The starting design is an antibody Fv set against Phage Tail Protein X from Acidaminococcaceae. Its heavy-chain CDR-H3 loop lies along the target's first strand, CDR-H2 meets a patch of loop and strand, and the light chain adds contacts through CDR-L1 and CDR-L3.

Target: MAKTYYTIQGDMWDGIAKKLYDDESGVNALLEVNQQYADIVVFPAGIILDVPDYEKPTPTSLLPPWRR

Starting design: VH: QVQLVESGGGVVRPGRSLRLSCAASGFTFSSSNMNWVRQAPGKGLEWVAYILAVLGLKYYRDSVKGRFTISRDDSKNTLYLQMNSLRTEDTAVYYCARDLIIQTEPIYVTQIMDVWGLGTTVTVSS VL: DIVMTQSPLSLSVTPGEPASISCRSSQSPQETGVKINRDWYLQKPGHSPQLLIYLISDRFSGVPDRFSGSGSGTEYTLKISRVEAEDVGVYYCMQRVGQLITFGQGTKLEIK

The two are predicted to dock like this:
């Protein structure tokens, strides 16, 4: 299912990523599909963001293949 | 009863301008996102423009960017489409449509066009 | 450029028989990593469009349960289990991506 987030007053990109993914690093994924809002620093309520799939990197998935 | 009524259509020559209006009633217009959608004679639906209630952010299909301006006057409950530099391919019935926000999960939503007007006809011909 | 292709473009159905309409989207860079829903609209002759299905499979208020939606990836389907005379019109699939809205070209449903 596609997911869409409706912002609240005072939202910021990293806080939104924390809400959606429990990982502030998810900001890059959000920005890739919401480029039209890239210049917003502090969101008002009522902006509609597309929410792409994103998974936190796991420590083992960051290892080179020969260590897995 | 929720209602949208378009007006301002007519017959004009290419290169001229028209301003369409969409009068809204029966709901809180100032908090609603709005669309213009058009339909050329014998053809399918084509989205034209979208305006958010917040910040008045505006979005357009590529073929109308720079020529059309969507706007709103919340004190008059009215949506507008200013159409400049009209071309024959802009000939269509123009509908306004309300976007409704529906919560689907605790922090997720979706948008639907739940109410449409009856349309106003724009004809651009030599 | 996103293109929504419906199949068939025209459908003639005996009353009481099923009908099926498919909707396929072209691929674009903005679709990577983002799942996309399909909404379905019906435009009856002489009327404005009306919403039937949103979120791929959810029926809008007042839509009969003979209408159903399904699909995933790039292909989605609207089914009518038993076509009635009131179902005549043009059906459009629609999607939203990055505040861009795209409709399919439409499928005309007629009664035999």

All structures and effects on binding here are computed predictions for the interface, not measurements. Numbering runs sequentially along each chain rather than by an antibody scheme. Each round modifies the baseline, the best design so far.

## Round 1

Problem: Is predicted binding better after heavy-chain V109P?

Solution: No, it is far worse. In CDR-H3, valine rests against target T4 and Y6 and shares a backbone hydrogen bond with T4. The variant cannot be placed reliably, perhaps because proline lacks the amide hydrogen used in strand pairing.

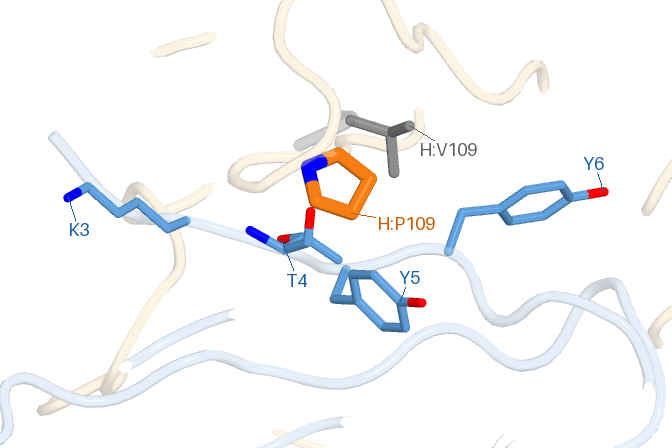
Heavy-chain V109P is overlaid on the baseline pose by target T4 and Y6, with the old side chain gray, the new orange and the target blue. The close-ups each come from a single predicted structure, whose polar contacts are dashed; some don't hold up in repeat predictions, and the text doesn't count them.

## Round 2

Problem: Is binding preserved with heavy-chain L52E and light-chain K35A?

Solution: It is predicted to improve greatly. In CDR-H2, leucine only grazes target Y37, whereas glutamate packs against it and forms a hydrogen bond. In CDR-L1, alanine trades target M1 for K3, possibly easing repulsion between lysines. Neighbouring contacts also shift, and this round cannot divide the credit. Both changes enter the baseline.

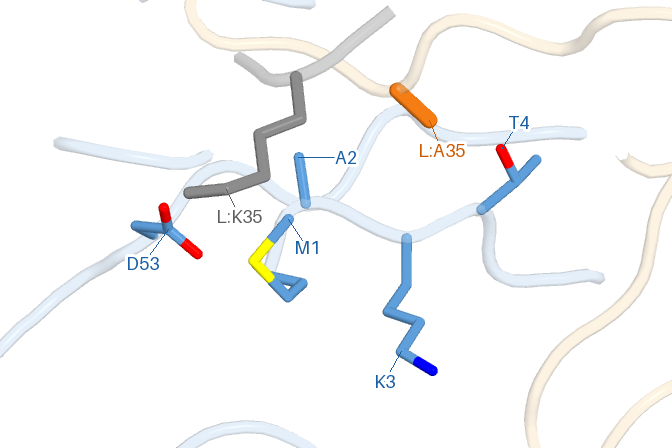
Light-chain K35A appears beside target M1, A2 and K3.

## Round 3

Problem: How does light-chain A35E alter recognition of the target?

Solution: Predicted recognition worsens. Glutamate sits near the like charge of target D53, and heavy-chain E105 loses its salt bridge to target K3. Either could contribute.

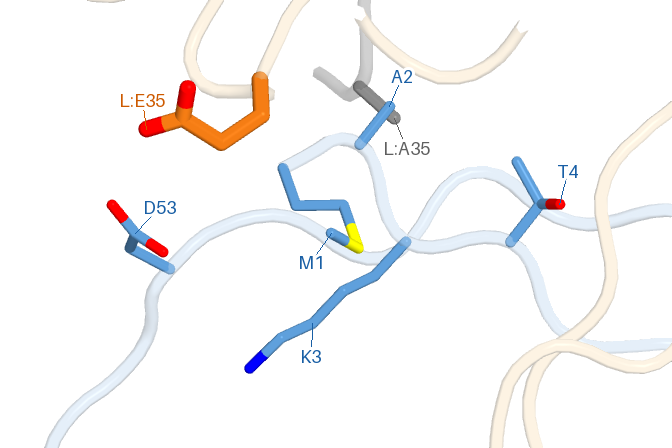
Light-chain A35E is shown with target A2, K3 and D53.

## Round 4

Problem: Is binding better after heavy-chain V109D, or not?

Solution: It is modelled as far worse. Aspartate keeps the backbone bond to target T4 and adds hydrogen bonds, but valine's packing on T4 disappears. Partly burying a charge probably costs more than those bonds repay.

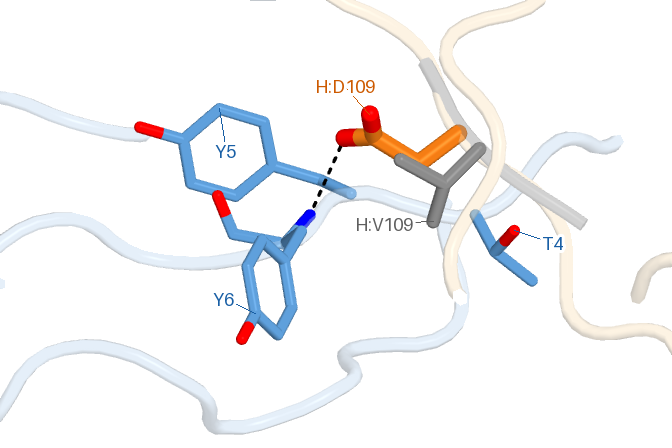
Heavy-chain V109D faces target T4, Y5 and Y6.

## Round 5

Problem: Is binding preserved with heavy-chain Y59F and I101K?

Solution: No, predicted binding falls sharply. Position 59 in CDR-H2 loses its hydroxyl and its faint contact with target Q36 and Y37. Lysine in CDR-H3 still meets target Y6 and I48, adding a hydrogen bond to Y6, but its charge may suit that hydrophobic patch poorly. Neither change is isolated.

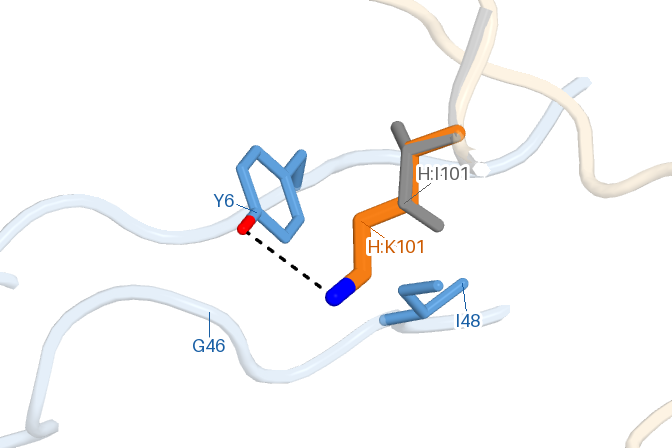
Heavy-chain I101K sits by target Y6 and I48.

## Round 6

Problem: How do heavy-chain Y59F and light-chain G98P alter recognition?

Solution: Computed recognition worsens greatly. Phenylalanine leans on target Q36, while proline, like glycine, only skims target D50. The salt bridge to target K3 is lost. A stiffened CDR-L3, the missing hydroxyl or both may be responsible.

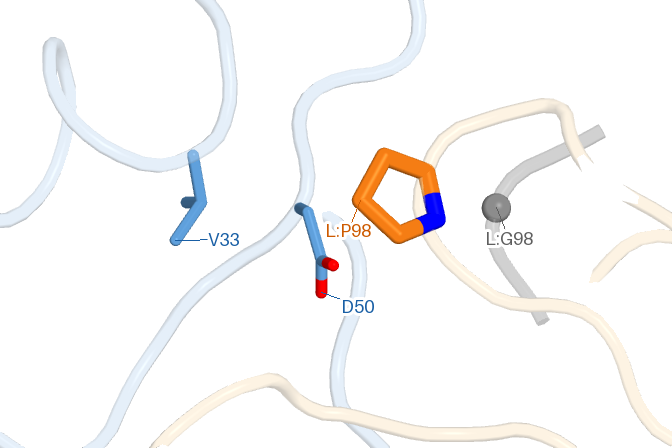
Light-chain G98P appears with target V33 and D50.

## Round 7

Problem: Is binding better after heavy-chain E52L?

Solution: No, it is predicted to be worse. Restoring leucine removes the hydrogen bond and close packing with target Y37. This isolates one change from round 2 and supports a contribution from glutamate, whose carboxylate suits a tyrosine hydroxyl.

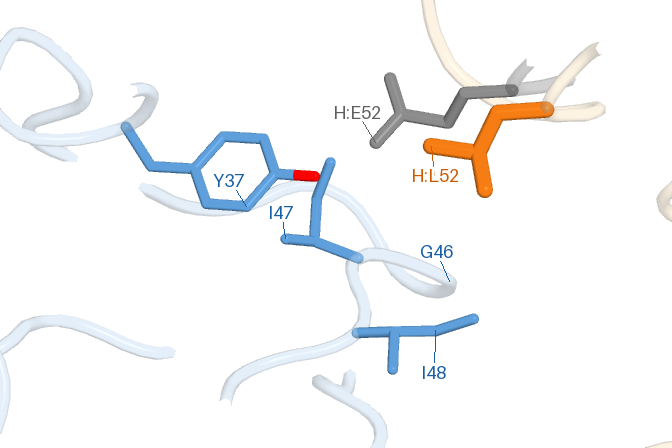
Heavy-chain E52L is drawn with target Y37, G46 and I47.

## Round 8

Problem: Is binding preserved with heavy-chain Y108Q and light-chain A35W?

Solution: No, expected binding is much reduced. The CDR-H3 tyrosine covers target K3, L20 and V51, and alanine fits against target A2 and K3. The variant has no dependable placement, so lost aromatic packing and crowding by tryptophan are only possibilities.

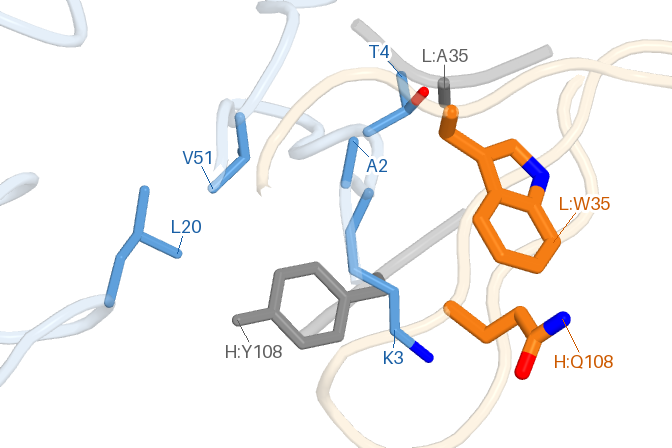
Heavy-chain Y108Q and light-chain A35W are overlaid on the baseline pose near target A2, K3, L20 and V51.

## Round 9

Problem: How do heavy-chain L57W and V109N alter recognition?

Solution: Predicted recognition is far poorer. Bulky tryptophan replaces the CDR-H2 leucine against target Q36 and Y37, and polar asparagine replaces the valine against target T4 and Y6. No convincing complex emerges, and either change could be the cause.

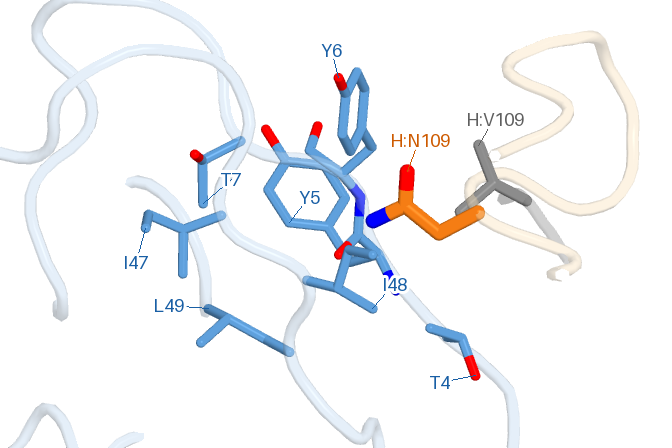
Heavy-chain V109N is overlaid on the baseline pose beside target T4 and Y6.

## Round 10

Problem: Is binding better after heavy-chain Y108K?

Solution: No, it is computed to be far worse. Lysine merely brushes target T4, giving up tyrosine's contacts with K3, L20 and V51, and the salt bridge to K3 breaks. A flexible cation seems a poor substitute for a ring here.

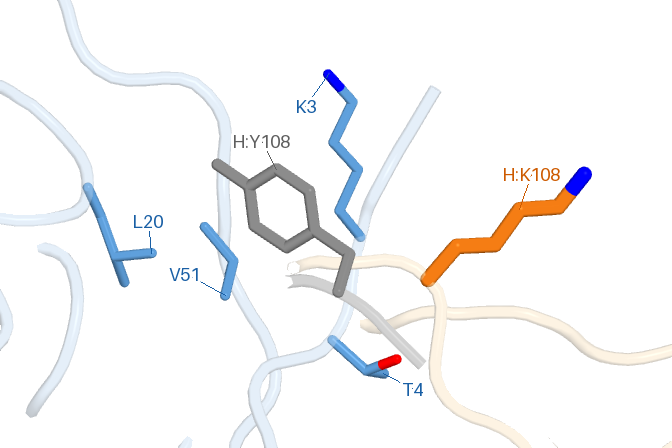
Heavy-chain Y108K appears with target K3, T4, L20 and V51.

## Round 11

Problem: Is binding preserved in the light-chain G33L variant?

Solution: It is preserved and improved in the prediction. The CDR-L1 glycine hardly reaches the target, while leucine packs against target E32 and V33, probably burying more helical surface. The change joins the baseline.

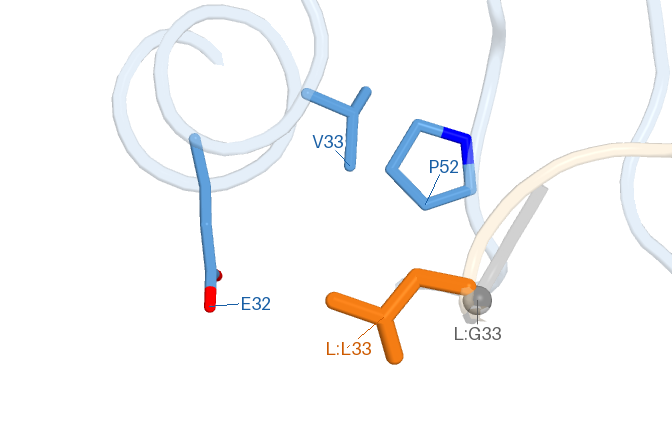
Light-chain G33L sits beside target E32, V33 and P52.

## Round 12

Problem: How does heavy-chain I107L alter recognition?

Solution: Modelled recognition improves. Both isomers reach from CDR-H3 to target K19 and L20, so the contacts do not explain the gain. Leucine is carried forward.

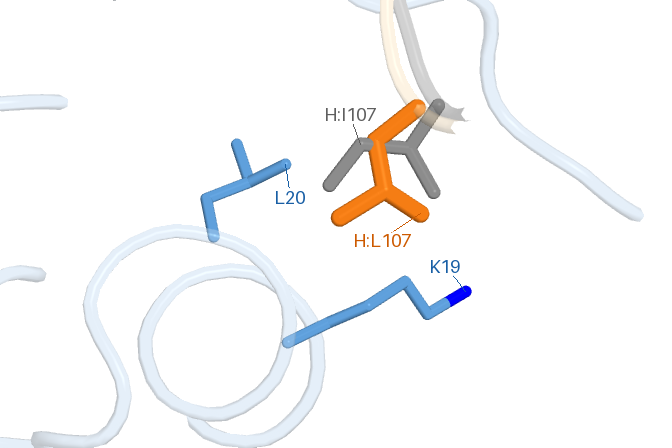
Heavy-chain I107L faces target K19 and L20.

## Round 13

Problem: Is binding better after heavy-chain L57K, or not?

Solution: It is predicted to be worse. Lysine retains packing with target Q36 and Y37 and adds a hydrogen bond to the Q36 backbone. Stripping water from its charge may outweigh that gain.

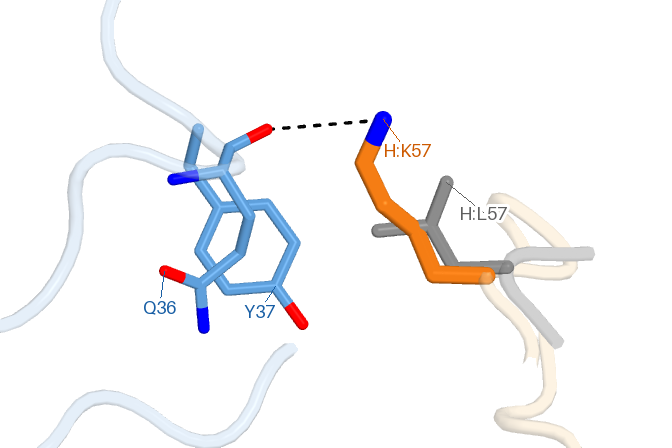
Heavy-chain L57K lies by target Q36 and Y37.

## Round 14

Problem: Is binding preserved with heavy-chain Y108K and light-chain N37Q?

Solution: No, predicted binding drops steeply. Tyrosine's packing vanishes again, and heavy-chain V109 loses its backbone bond to target T4. Glutamine in CDR-L1 lacks even asparagine's slight contact with T4. Round 10 suggests the lysine could suffice to explain the loss.

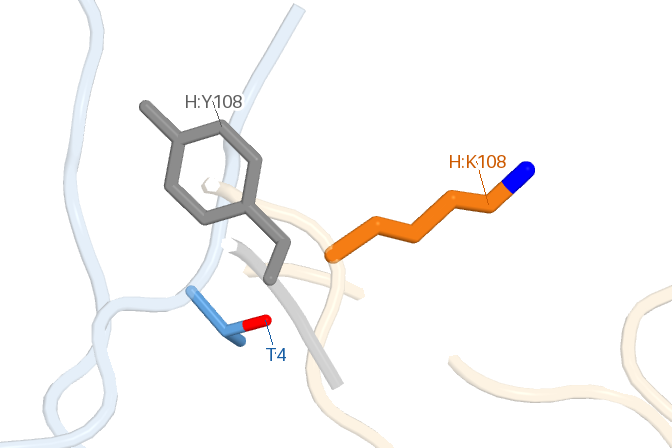
Heavy-chain Y108K appears near target T4, with the baseline overlaid on the new pose.

## Round 15

Problem: How does heavy-chain V54I alter recognition?

Solution: Computed recognition is essentially unchanged. Either CDR-H2 side chain covers target P44, G46 and I47, so the extra carbon finds no new partner. Valine stays.

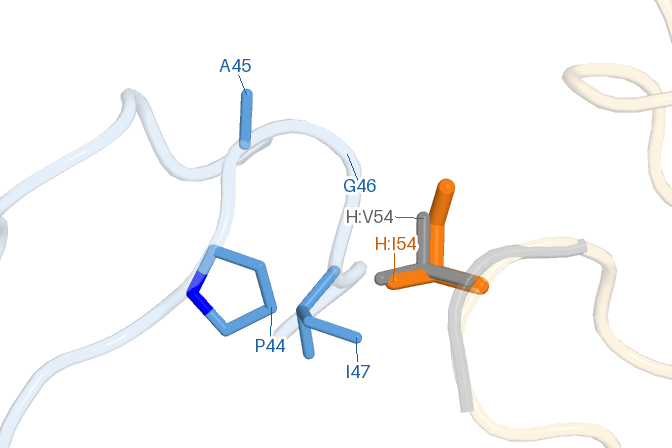
Heavy-chain V54I is shown with target P44, G46 and I47.

## Round 16

Problem: Is binding better after heavy-chain L107E?

Solution: No, it is predicted to be about the same. Glutamate keeps the contacts with target K19 and L20. Like leucine, it lacks isoleucine's branch next to the backbone, so shape may matter more than charge. Leucine stays.

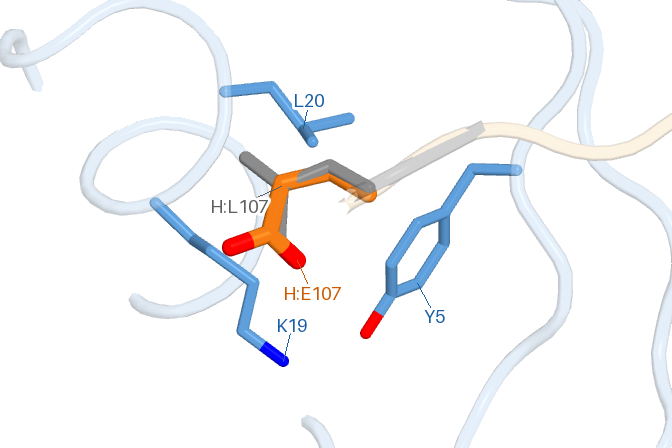
Heavy-chain L107E appears with target Y5, K19 and L20.

## Round 17

Problem: Is binding preserved in the heavy-chain L55W variant?

Solution: Yes, predicted binding is essentially preserved. Tryptophan in CDR-H2 adds target I40 to leucine's partners, Y37 and I47, but heavy-chain V54 loses target G46, perhaps offsetting this. The baseline keeps leucine.

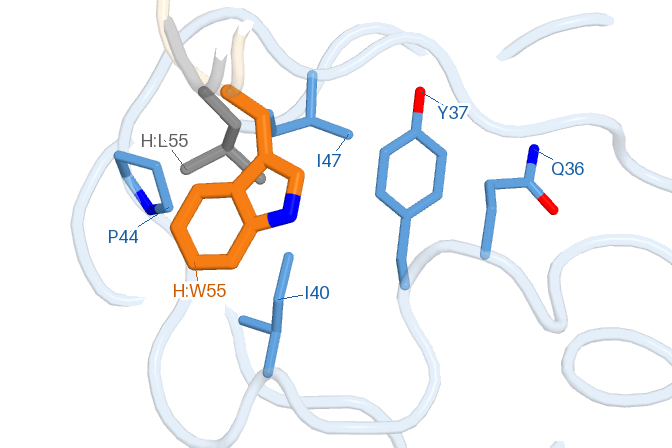
Heavy-chain L55W sits by target Y37, I40 and I47.

## Round 18

Problem: How do heavy-chain Y59L and E105Y alter recognition?

Solution: Predicted recognition worsens greatly. Neither new side chain holds a steady contact. The CDR-H3 salt bridge to target K3 and a faint touch on target Q36 disappear, and heavy-chain Y108 leaves target L20. The lost charge pair may matter, but the two effects cannot be separated.

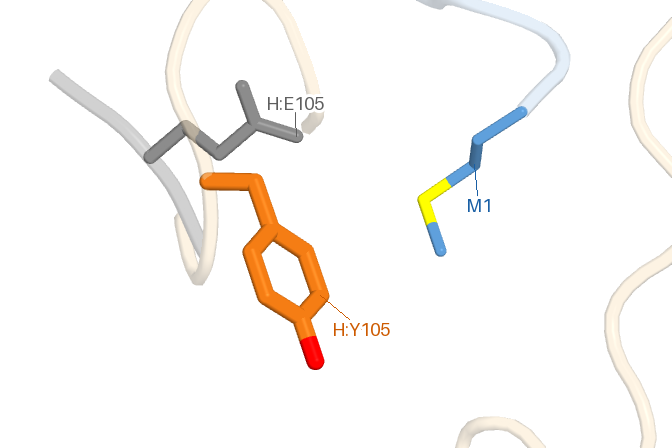
Heavy-chain E105Y appears near target M1, with the baseline overlaid on the new pose.

## What this target favors

The best design carries heavy-chain L52E and I107L with light-chain G33L and K35A. It is predicted to bind far better than the start, through a confidently modelled interface.

Final design: VH: QVQLVESGGGVVRPGRSLRLSCAASGFTFSSSNMNWVRQAPGKGLEWVAYIEAVLGLKYYRDSVKGRFTISRDDSKNTLYLQMNSLRTEDTAVYYCARDLIIQTEPLYVTQIMDVWGLGTTVTVSS VL: DIVMTQSPLSLSVTPGEPASISCRSSQSPQETLVAINRDWYLQKPGHSPQLLIYLISDRFSGVPDRFSGSGSGTEYTLKISRVEAEDVGVYYCMQRVGQLITFGQGTKLEIK

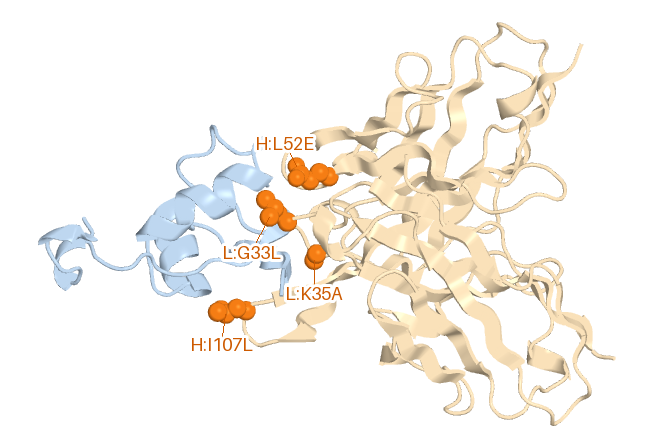
The final complex shows the target in pale blue, the binder in pale orange and the side chains that differ from the start as orange spheres.

The predictions favor a CDR-H3 anchored by aromatic heavy-chain Y108 over target K3, L20 and V51, and by small, nonpolar heavy-chain V109 pairing its backbone with target T4. Heavy-chain E105 supplies an opposite charge for target K3, while heavy-chain 107 accepts leucine or glutamate.

Around target Y37, they favor a hydrogen-bonding glutamate at heavy-chain 52 and leucine at 57. Extra hydrophobic bulk at heavy-chain 54 or 55 is tolerated without gain. The light chain does best with leucine at 33 and alanine at 35.

The changes to avoid are proline or aspartate at heavy-chain 109, lysine at heavy-chain 57 or 108, and glutamate at light-chain 35. Keeping heavy-chain Y59, I101 and E105 and light-chain G98 is prudent, though that evidence comes only from paired changes. Where a nonpolar side chain already packs well, an added hydrogen bond does not appear to repay the cost of a charge.